# Side-chain requirements of a minibinder for a bacterial DUF2513 protein

The target is a bacterial DUF2513 domain-containing protein.

Target sequence: MKRDLELIRDLLFAIEASPEVDMVASLREKGYSEEQVGFHSYLLGDAEYARVIDVTTMGHVLPQALAINLTWKGYEFLDSARESNRWKKAKGALSKVGNTSFDVIVALLKEYAKQELGL

Starting binder: SEAELERNARRMIERGLRQMRRERDEAGLKSPEARREYDEWIEENYQKKLEQVRREIAELRRENA

Co-folded model of the target and the binder:
Amino acid sequence: MKRDLELIRDLLFAIEASPEVDMVASLREKGYSEEQVGFHSYLLGDAEYARVIDVTTMGHVLPQALAINLTWKGYEFLDSARESNRWKKAKGALSKVGNTSFDVIVALLKEYAKQELGL
Amino acid sequence: SEAELERNARRMIERGLRQMRRERDEAGLKSPEARREYDEWIEENYQKKLEQVRREIAELRRENA
């Protein structure tokens, strides 16, 4: 399964909105499958952007997790990704590069924010 | 809430169980006894995983309170 950067952004927002909003239900309403949500939650947990519970069984093809809450790094990622134009610019730049870590995405978003403020 | 987290976790684990049952059928286990043993093993793994998840949810909630 390819990483979906829009799902990552939507997932960060959904985790922040929990427990008031059922995170999994809200993402399924946006058209994401439960398997996509579980795999991308695992990726955020593996990168330490969220605290997750591993729900992977032997019947799963891909790792599956359920996100509980954002870590401090997760809040920084969310804040960096919140502005839509900056996010679109970062995605455009990253489409030219293959395998990219979440830390690189966050660094790029922060660089664009500095440029917009003239820092 | 804990109830919503447990409900979501149970549904995700149950998706894995459905896949394990499909693999049982694809493996061509012909003996009723062999199928029953596989199903019991699936159920045991489900209960252990669910109990582990319940413990982890409670622990993480305490740490974040």
């Amino acid at each position: 399964m390819k990483r979906d950067l829009e799902l990552i952004r939507d997932l960060l927002f959904a985790i922040e909105a929990s427990p008031e909003v059922d995170m999994v239900a809200s993402l399924r309403e946006k058209g994401y499958s439960e398997e996509q949500v579980g795999f991308h939650s695992y990726l955020l947990g593996d990168a330490e952007y969220a605290r997750v519970i591993d729900v992977t069984t032997m019947g799963h093809v891909l790792p599956q997790a359920l996100a509980i809450n954002l870590t401090w790094k997760g809040y920084e990622f969310l804040d960096s990704a919140r502005e839509s134009n900056r996010w679109k610019k970062a995605k455009g730049a990253l489409s030219k590069v293959g395998n990219t870590s979440f830390d690189v995405i966050v660094a790029l978003l922060k660089e664009y924010a500095k440029q917009e403020l003239g820092l | 809430s804990e109830a919503e987290l447990e409900r979501n976790a149970r549904r995700m684990i149950e998706r894995g169980l459905r896949q394990m049952r499909r693999e049982r059928d694809e493996a061509g286990l012909k003996s009723p006894e062999a199928r029953r043993e596989y199903d019991e093993w699936i159920e045991e793994n489900y209960q252990k995983k669910l109990e582990q998840v319940r413990r982890e949810i409670a622990e993480l909630r305490r740490e974040n309170a």

All structures and binding outcomes described here are predictions from modelled complexes, not measurements.

## 1. Position 16

The first variant has aspartate in place of binder Gly16, which only grazes the target loop at Thr57, Gly59 and His60. When this mutation enters the starting sequence, predicted binding is greatly weakened. No reliable bound arrangement emerges, perhaps because the loop lies too close to admit a charged side chain.

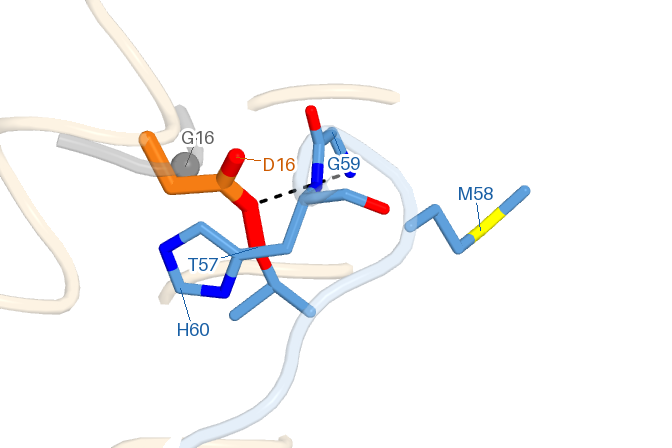
Aspartate (orange) in place of binder Gly16 (gray), with target Thr57 to His60 (blue). These views use one predicted model apiece and draw its polar contacts as dashes; the text follows the consensus of the predictions, so the two can differ.

## 2. Positions 5 and 56

This variant has tryptophan in place of binder Leu5, which rests on target Leu66 and Ile68, and glutamine in place of binder Glu56, which rests on target Ile53. As a result, predicted affinity is gained, and both mutations enter the parent sequence.

Trp5 lies against target Ile68, while Gln56 keeps the Ile53 contact and adds packing and a backbone hydrogen bond with target Asp54. A broader nonpolar surface and one less negative charge near Asp54 could each help, but this variant cannot separate them.

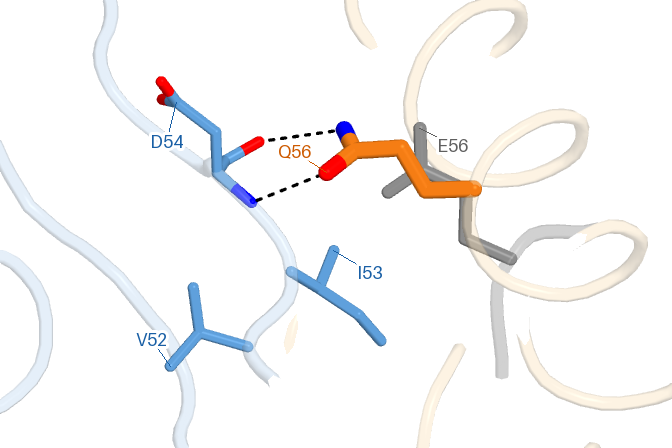
Glutamine in place of binder Glu56, with target Val52, Ile53 and Asp54.

## 3. Position 12

Alanine is put in place of binder Met12, which covers target Val55, Ala65 and Leu66 and makes a backbone hydrogen bond with target His60. The variant shows much poorer predicted binding. Only the Val55 contact survives, suggesting that a methyl group is too small for this hydrophobic patch.

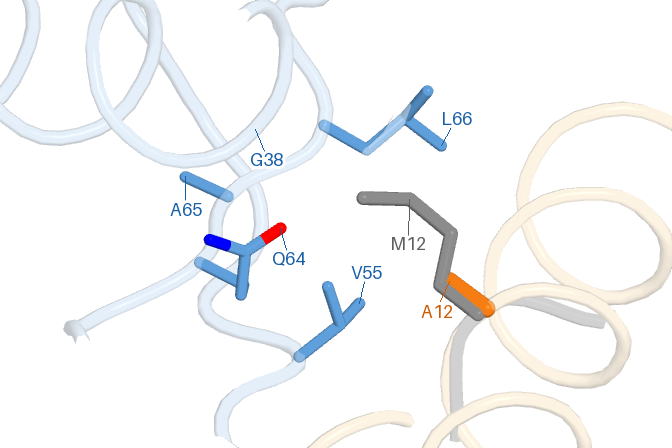
Alanine in place of binder Met12, with target Val55, Ala65 and Leu66.

## 4. Position 49

Binder Lys49 forms a salt bridge with target Asp54, hydrogen-bonds to the backbone of Asp54 and Thr56, and leans on Val55 and Thr56. Arginine in its place is worth a look, because it severely impairs predicted binding. Only the bond to Thr56 remains. The charge is conserved, so the bulkier, flat guanidinium group probably fits poorly where lysine's compact amine sits.

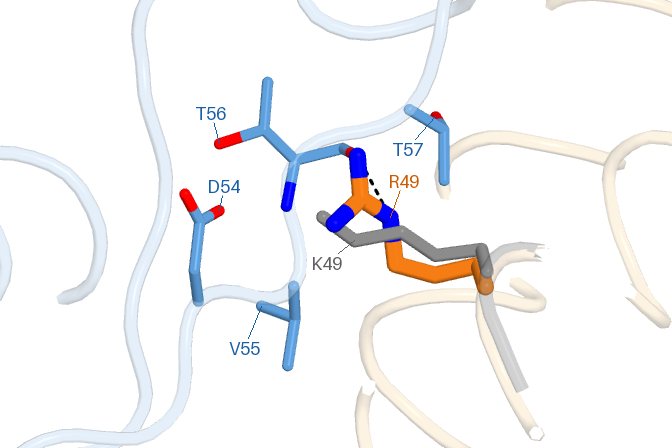
Arginine in place of binder Lys49, with target Asp54 to Thr57.

## 5. Positions 49 and 60

Here glutamine stands in place of binder Lys49, which engages target Asp54 to Thr56, and methionine in place of binder Leu60, which contacts target Arg51, Ile53 and Ile68. When both enter the parent sequence, predicted binding is greatly weakened. The complex cannot be modelled with confidence. Losing the lysine is a plausible cause, although methionine may share the blame.

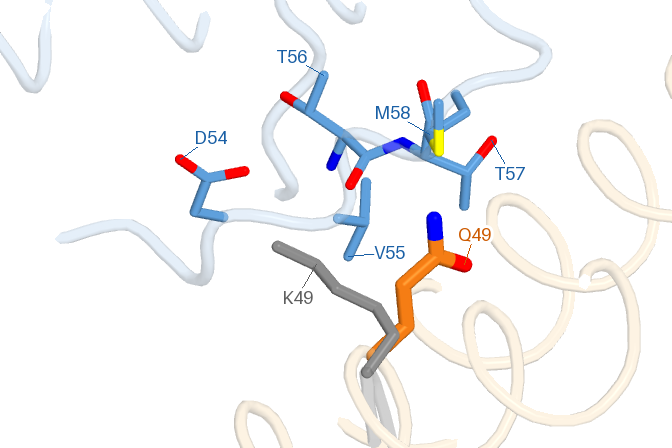
Glutamine in place of binder Lys49, overlaid on the parent's pose, with target Asp54 to Met58.

## 6. Position 49

Methionine is tested alone in place of binder Lys49, again beside target Asp54 to Thr56. As a result, much predicted affinity is lost, and the binder finds no dependable placement. Methionine resembles lysine's flexible stem but lacks its amine, which suggests that nonpolar packing is insufficient here.

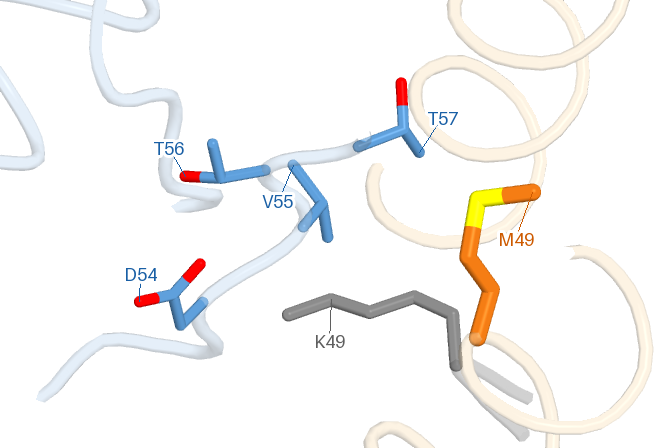
Methionine in place of binder Lys49, overlaid on the parent's pose, with target Asp54 to Thr57.

## 7. Position 63

Leucine is put in place of binder Glu63, the salt-bridge partner of target Arg51. The variant shows far poorer predicted binding, and its position on the target is uncertain. Leucine cannot pair with arginine, so the charge pair probably helps secure this end of the binder's second helix.

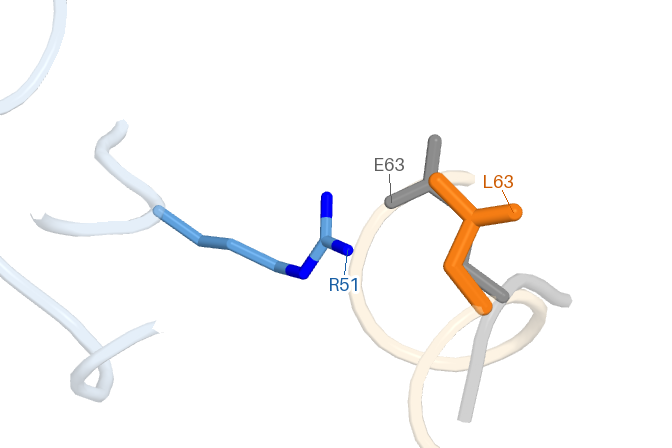
Leucine in place of binder Glu63, overlaid on the parent's pose, with target Arg51.

## 8. Position 60

Binder Leu60 sits against target Arg51, Ile53 and Ile68. Isoleucine in its place deserves attention, because it improves predicted binding, and it joins the parent sequence.

Ile60 keeps the Arg51 and Ile68 contacts but leaves Ile53, while binder Asn64 gains a hydrogen bond to target Asn69. The two side chains are isomers, so the benefit probably comes from shape, with the earlier branch letting the helix settle differently.

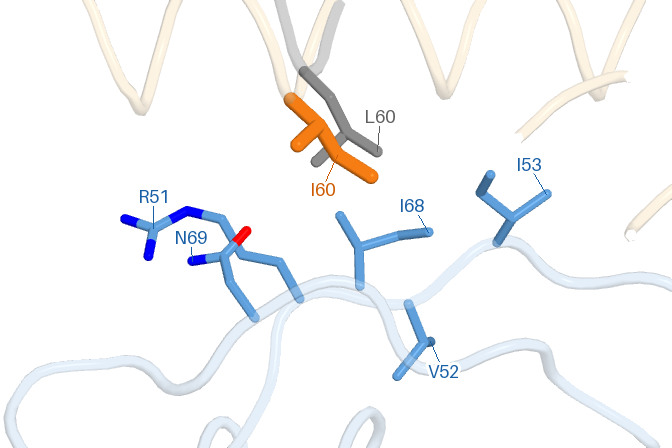
Isoleucine in place of binder Leu60, with target Arg51, Ile53, Ile68 and Asn69.

## 9. Position 45

Tyrosine is put in place of binder Asn45, which scarcely reaches target Met58. When it is introduced, predicted binding is improved, and the mutation is carried forward.

Tyr45 lies against target Thr57 and Met58 and hydrogen-bonds to the Met58 backbone. Its length seems to bridge a gap, offering the loop both a ring and a polar tip. Binder Lys49 meanwhile loses its contacts with target Asp54 and Val55, so that salt bridge appears dispensable in this setting.

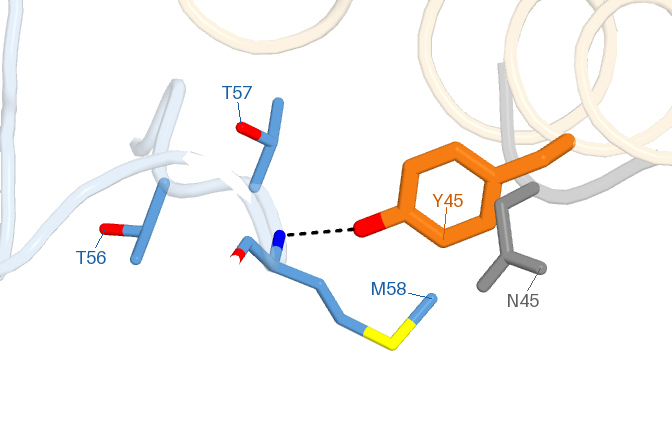
Tyrosine in place of binder Asn45, with target Thr56, Thr57 and Met58.

## 10. Positions 5 and 39

This variant has leucine in place of binder Trp5, which contacts target Ile68, and threonine in place of binder Asp39, which has no lasting target contact. As a result, predicted affinity is lost.

Leu5 still reaches Ile68 and Thr39 makes no steady contact, but binder Gln56 and Glu63 stop packing against target Asp54 and Arg51, respectively. Position 5 is the likelier cause, though the pair cannot establish this.

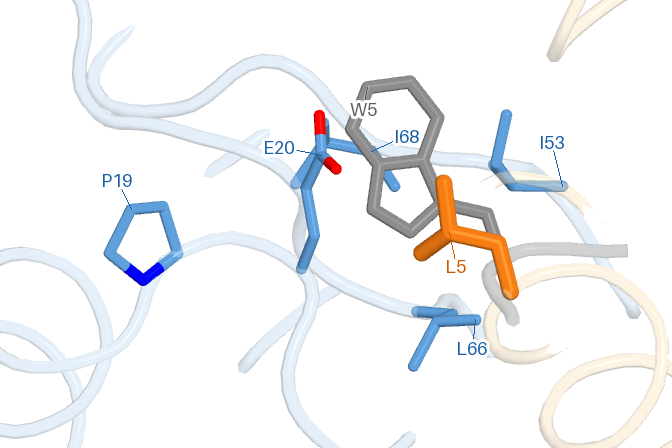
Leucine in place of binder Trp5, with target Glu20, Leu66 and Ile68.

## 11. Position 5

Leucine in place of binder Trp5, the neighbor of target Ile68, is now tested alone. The variant shows poorer predicted binding.

Leu5 touches target Glu20 and Ile68, and binder Arg11 and Arg61 gain salt bridges to target Asp22 and Glu20, respectively, while binder Glu63 again stops packing on target Arg51. The added charge pairs do not compensate. Tryptophan therefore contributes in its own right, perhaps by covering Ile68 more fully.

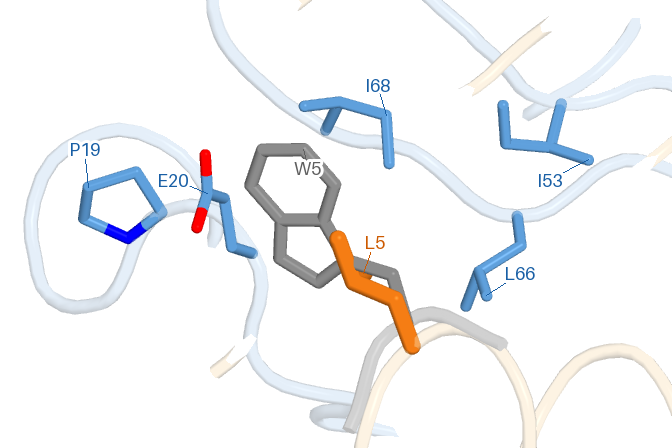
Leucine in place of binder Trp5, with target Pro19, Glu20 and Ile68.

## 12. Position 4

Binder Glu4 has no persistent contact with the target. Aspartate in its place is worth a look, because it hardly moves predicted binding. Asp4 also stays clear of the interface with the same charge, which likely explains the tolerance. The parent sequence keeps glutamate.

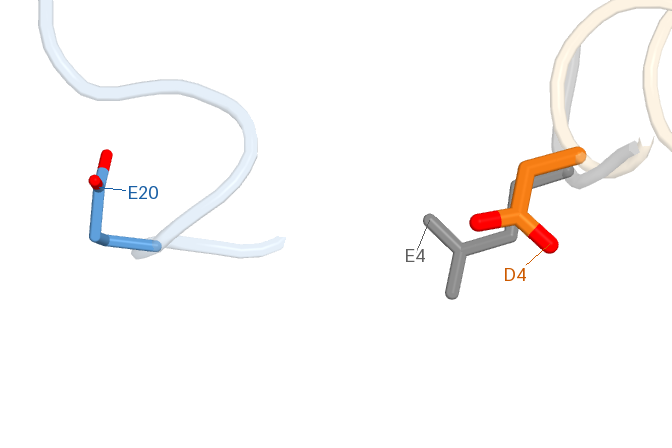
Aspartate in place of binder Glu4, with target Glu20.

## 13. Position 9

Proline is put in place of binder Ala9, which brushes target Ile53, Val55 and Leu66. When it is introduced, predicted binding is weakened.

Pro9 packs against target Ile53 and Leu66, and binder Trp5 and Asn8 gain contacts, but binder Val53, Glu63 and Asn64 lose interactions with target Ile53 or Arg51. Proline lacks the amide hydrogen that a helix needs, so it may distort the first helix and displace the second.

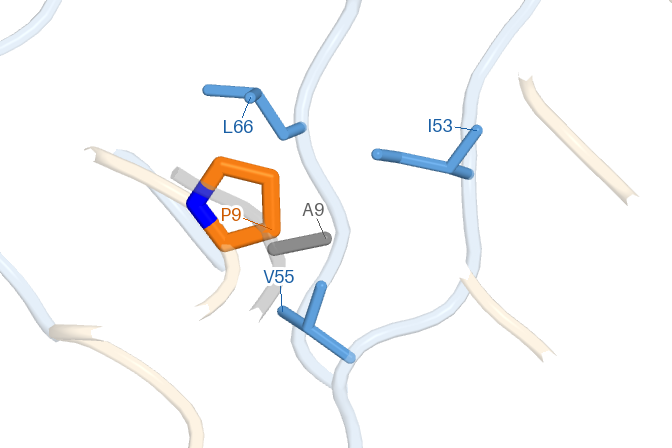
Proline in place of binder Ala9, with target Ile53, Val55 and Leu66.

## 14. Position 23

Asparagine is put in place of binder Glu23, which does not regularly touch the target. As a result, predicted affinity is neither appreciably gained nor lost, and the mutation is not retained. Asn23 likewise makes no steady contact. The backbone hydrogen bond between binder Met12 and target His60 disappears, suggesting that it matters little.

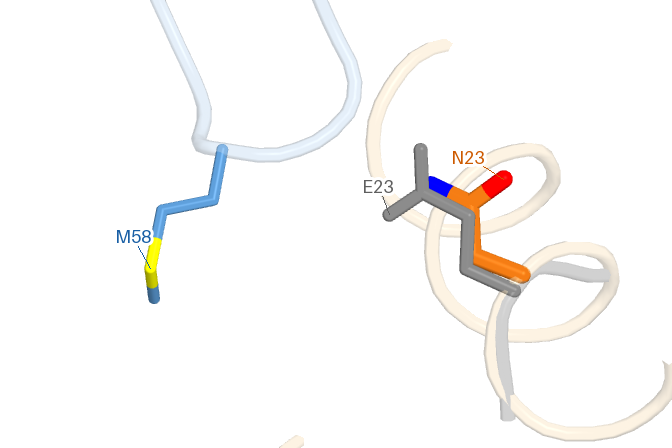
Asparagine in place of binder Glu23, with target Met58.

## 15. Position 53

Glutamine is put in place of binder Val53, which rests on target Ile53. The variant shows much poorer predicted binding. Gln53 trades that contact for a hydrogen bond to the backbone of target Asp54, against which binder Gln56 no longer packs. A polar bond seems a poor substitute for compact hydrophobic packing here.

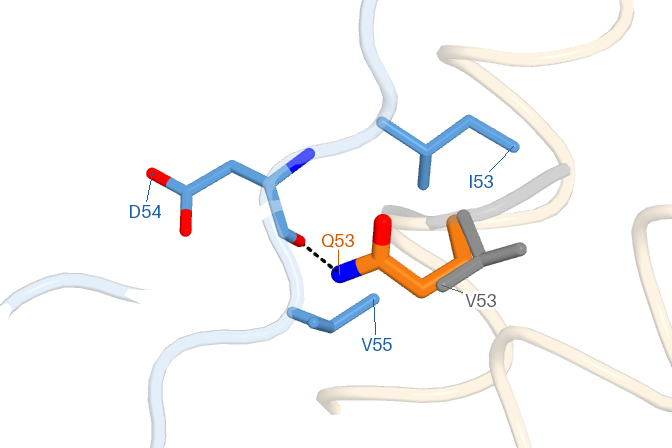
Glutamine in place of binder Val53, with target Ile53, Asp54 and Val55.

## 16. Position 12

Binder Met12 now contacts target Val55 and Leu66 and has its backbone hydrogen bond with His60. Isoleucine in its place merits attention, because it leaves predicted binding about the same. Ile12 touches only Val55, as alanine did, so contacts alone do not explain their difference; its greater nonpolar bulk may. The parent sequence keeps methionine.

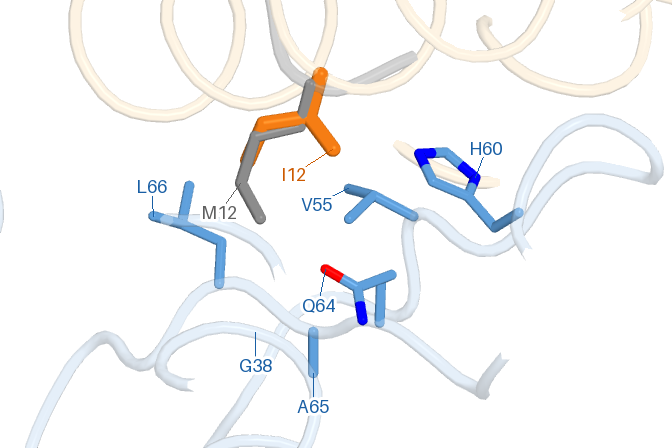
Isoleucine in place of binder Met12, with target Val55, His60 and Leu66.

## 17. Position 49

Serine is put in place of binder Lys49, which now hydrogen-bonds only to the backbone of target Thr56. When it is introduced, predicted binding is greatly weakened. The binder docks differently, with Ser49 just skimming target Ile53 and Ile68. Together with the earlier mutations here, this suggests that lysine's reach and compact amine help fix the binder's orientation.

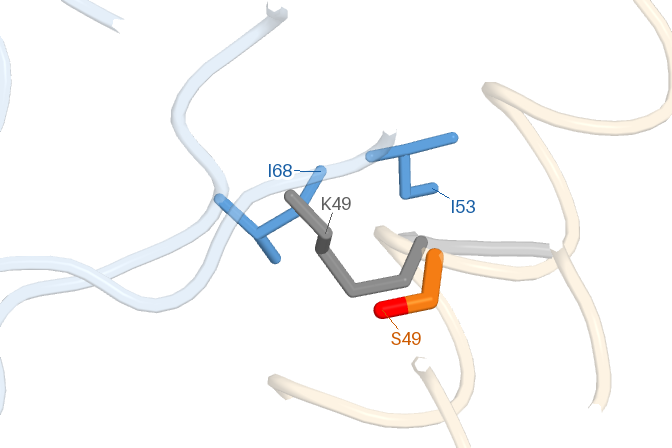
Serine in place of binder Lys49, with the parent binder overlaid on the new pose, beside target Ile53 and Ile68.

## 18. Position 12

Asparagine is put in place of binder Met12, which engages target Val55, Leu66 and His60. As a result, predicted affinity is lost.

Asn12 touches target Glu34 and Val55 and hydrogen-bonds to His60 and Gln64, but misses Leu66. Since isoleucine is tolerated without Leu66 and alanine is not, the likely need is for nonpolar bulk, which extra hydrogen bonds do not replace.

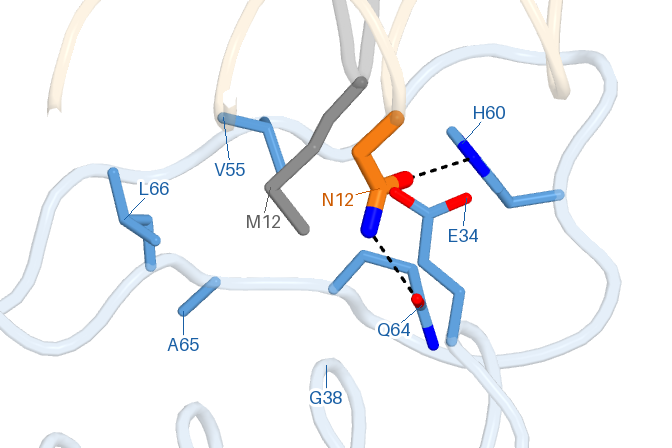
Asparagine in place of binder Met12, with target Glu34, Val55, His60 and Gln64.

## What the predictions favor

The best design is variant 9, carrying Trp5, Tyr45, Gln56 and Ile60. Its interface is modelled with confidence, and it is predicted to bind far better than the starting binder.

Final binder: SEAEWERNARRMIERGLRQMRRERDEAGLKSPEARREYDEWIEEYYQKKLEQVRRQIAEIRRENA

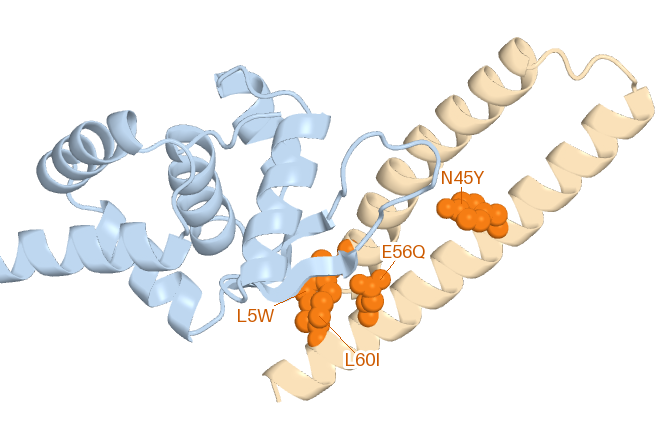
The final complex, with the target pale blue, the binder pale orange and the mutated side chains as orange spheres.

Against the target's hydrophobic strand residues, the predictions favor shaped nonpolar side chains: binder Trp5 and Ile60 on target Ile68, methionine or isoleucine at binder position 12 on target Val55, and binder Val53 on target Ile53. Along the target loop, they favor binder Tyr45 against Thr57 and Met58, and the small Gly16 over aspartate. The favored polar anchors are binder Lys49, bonded to the backbone of target Thr56, and binder Glu63, paired with target Arg51. Binder Gln56 bonds to the backbone of target Asp54, although its benefit is never tested alone.

Binder positions 4 and 23 tolerate the polar mutations tried. The predictions argue against replacing Lys49, even with arginine, removing the acid at position 63, shrinking position 5 or 12, putting proline at position 9, and exchanging hydrophobic packing at position 12 or 53 for hydrogen bonds.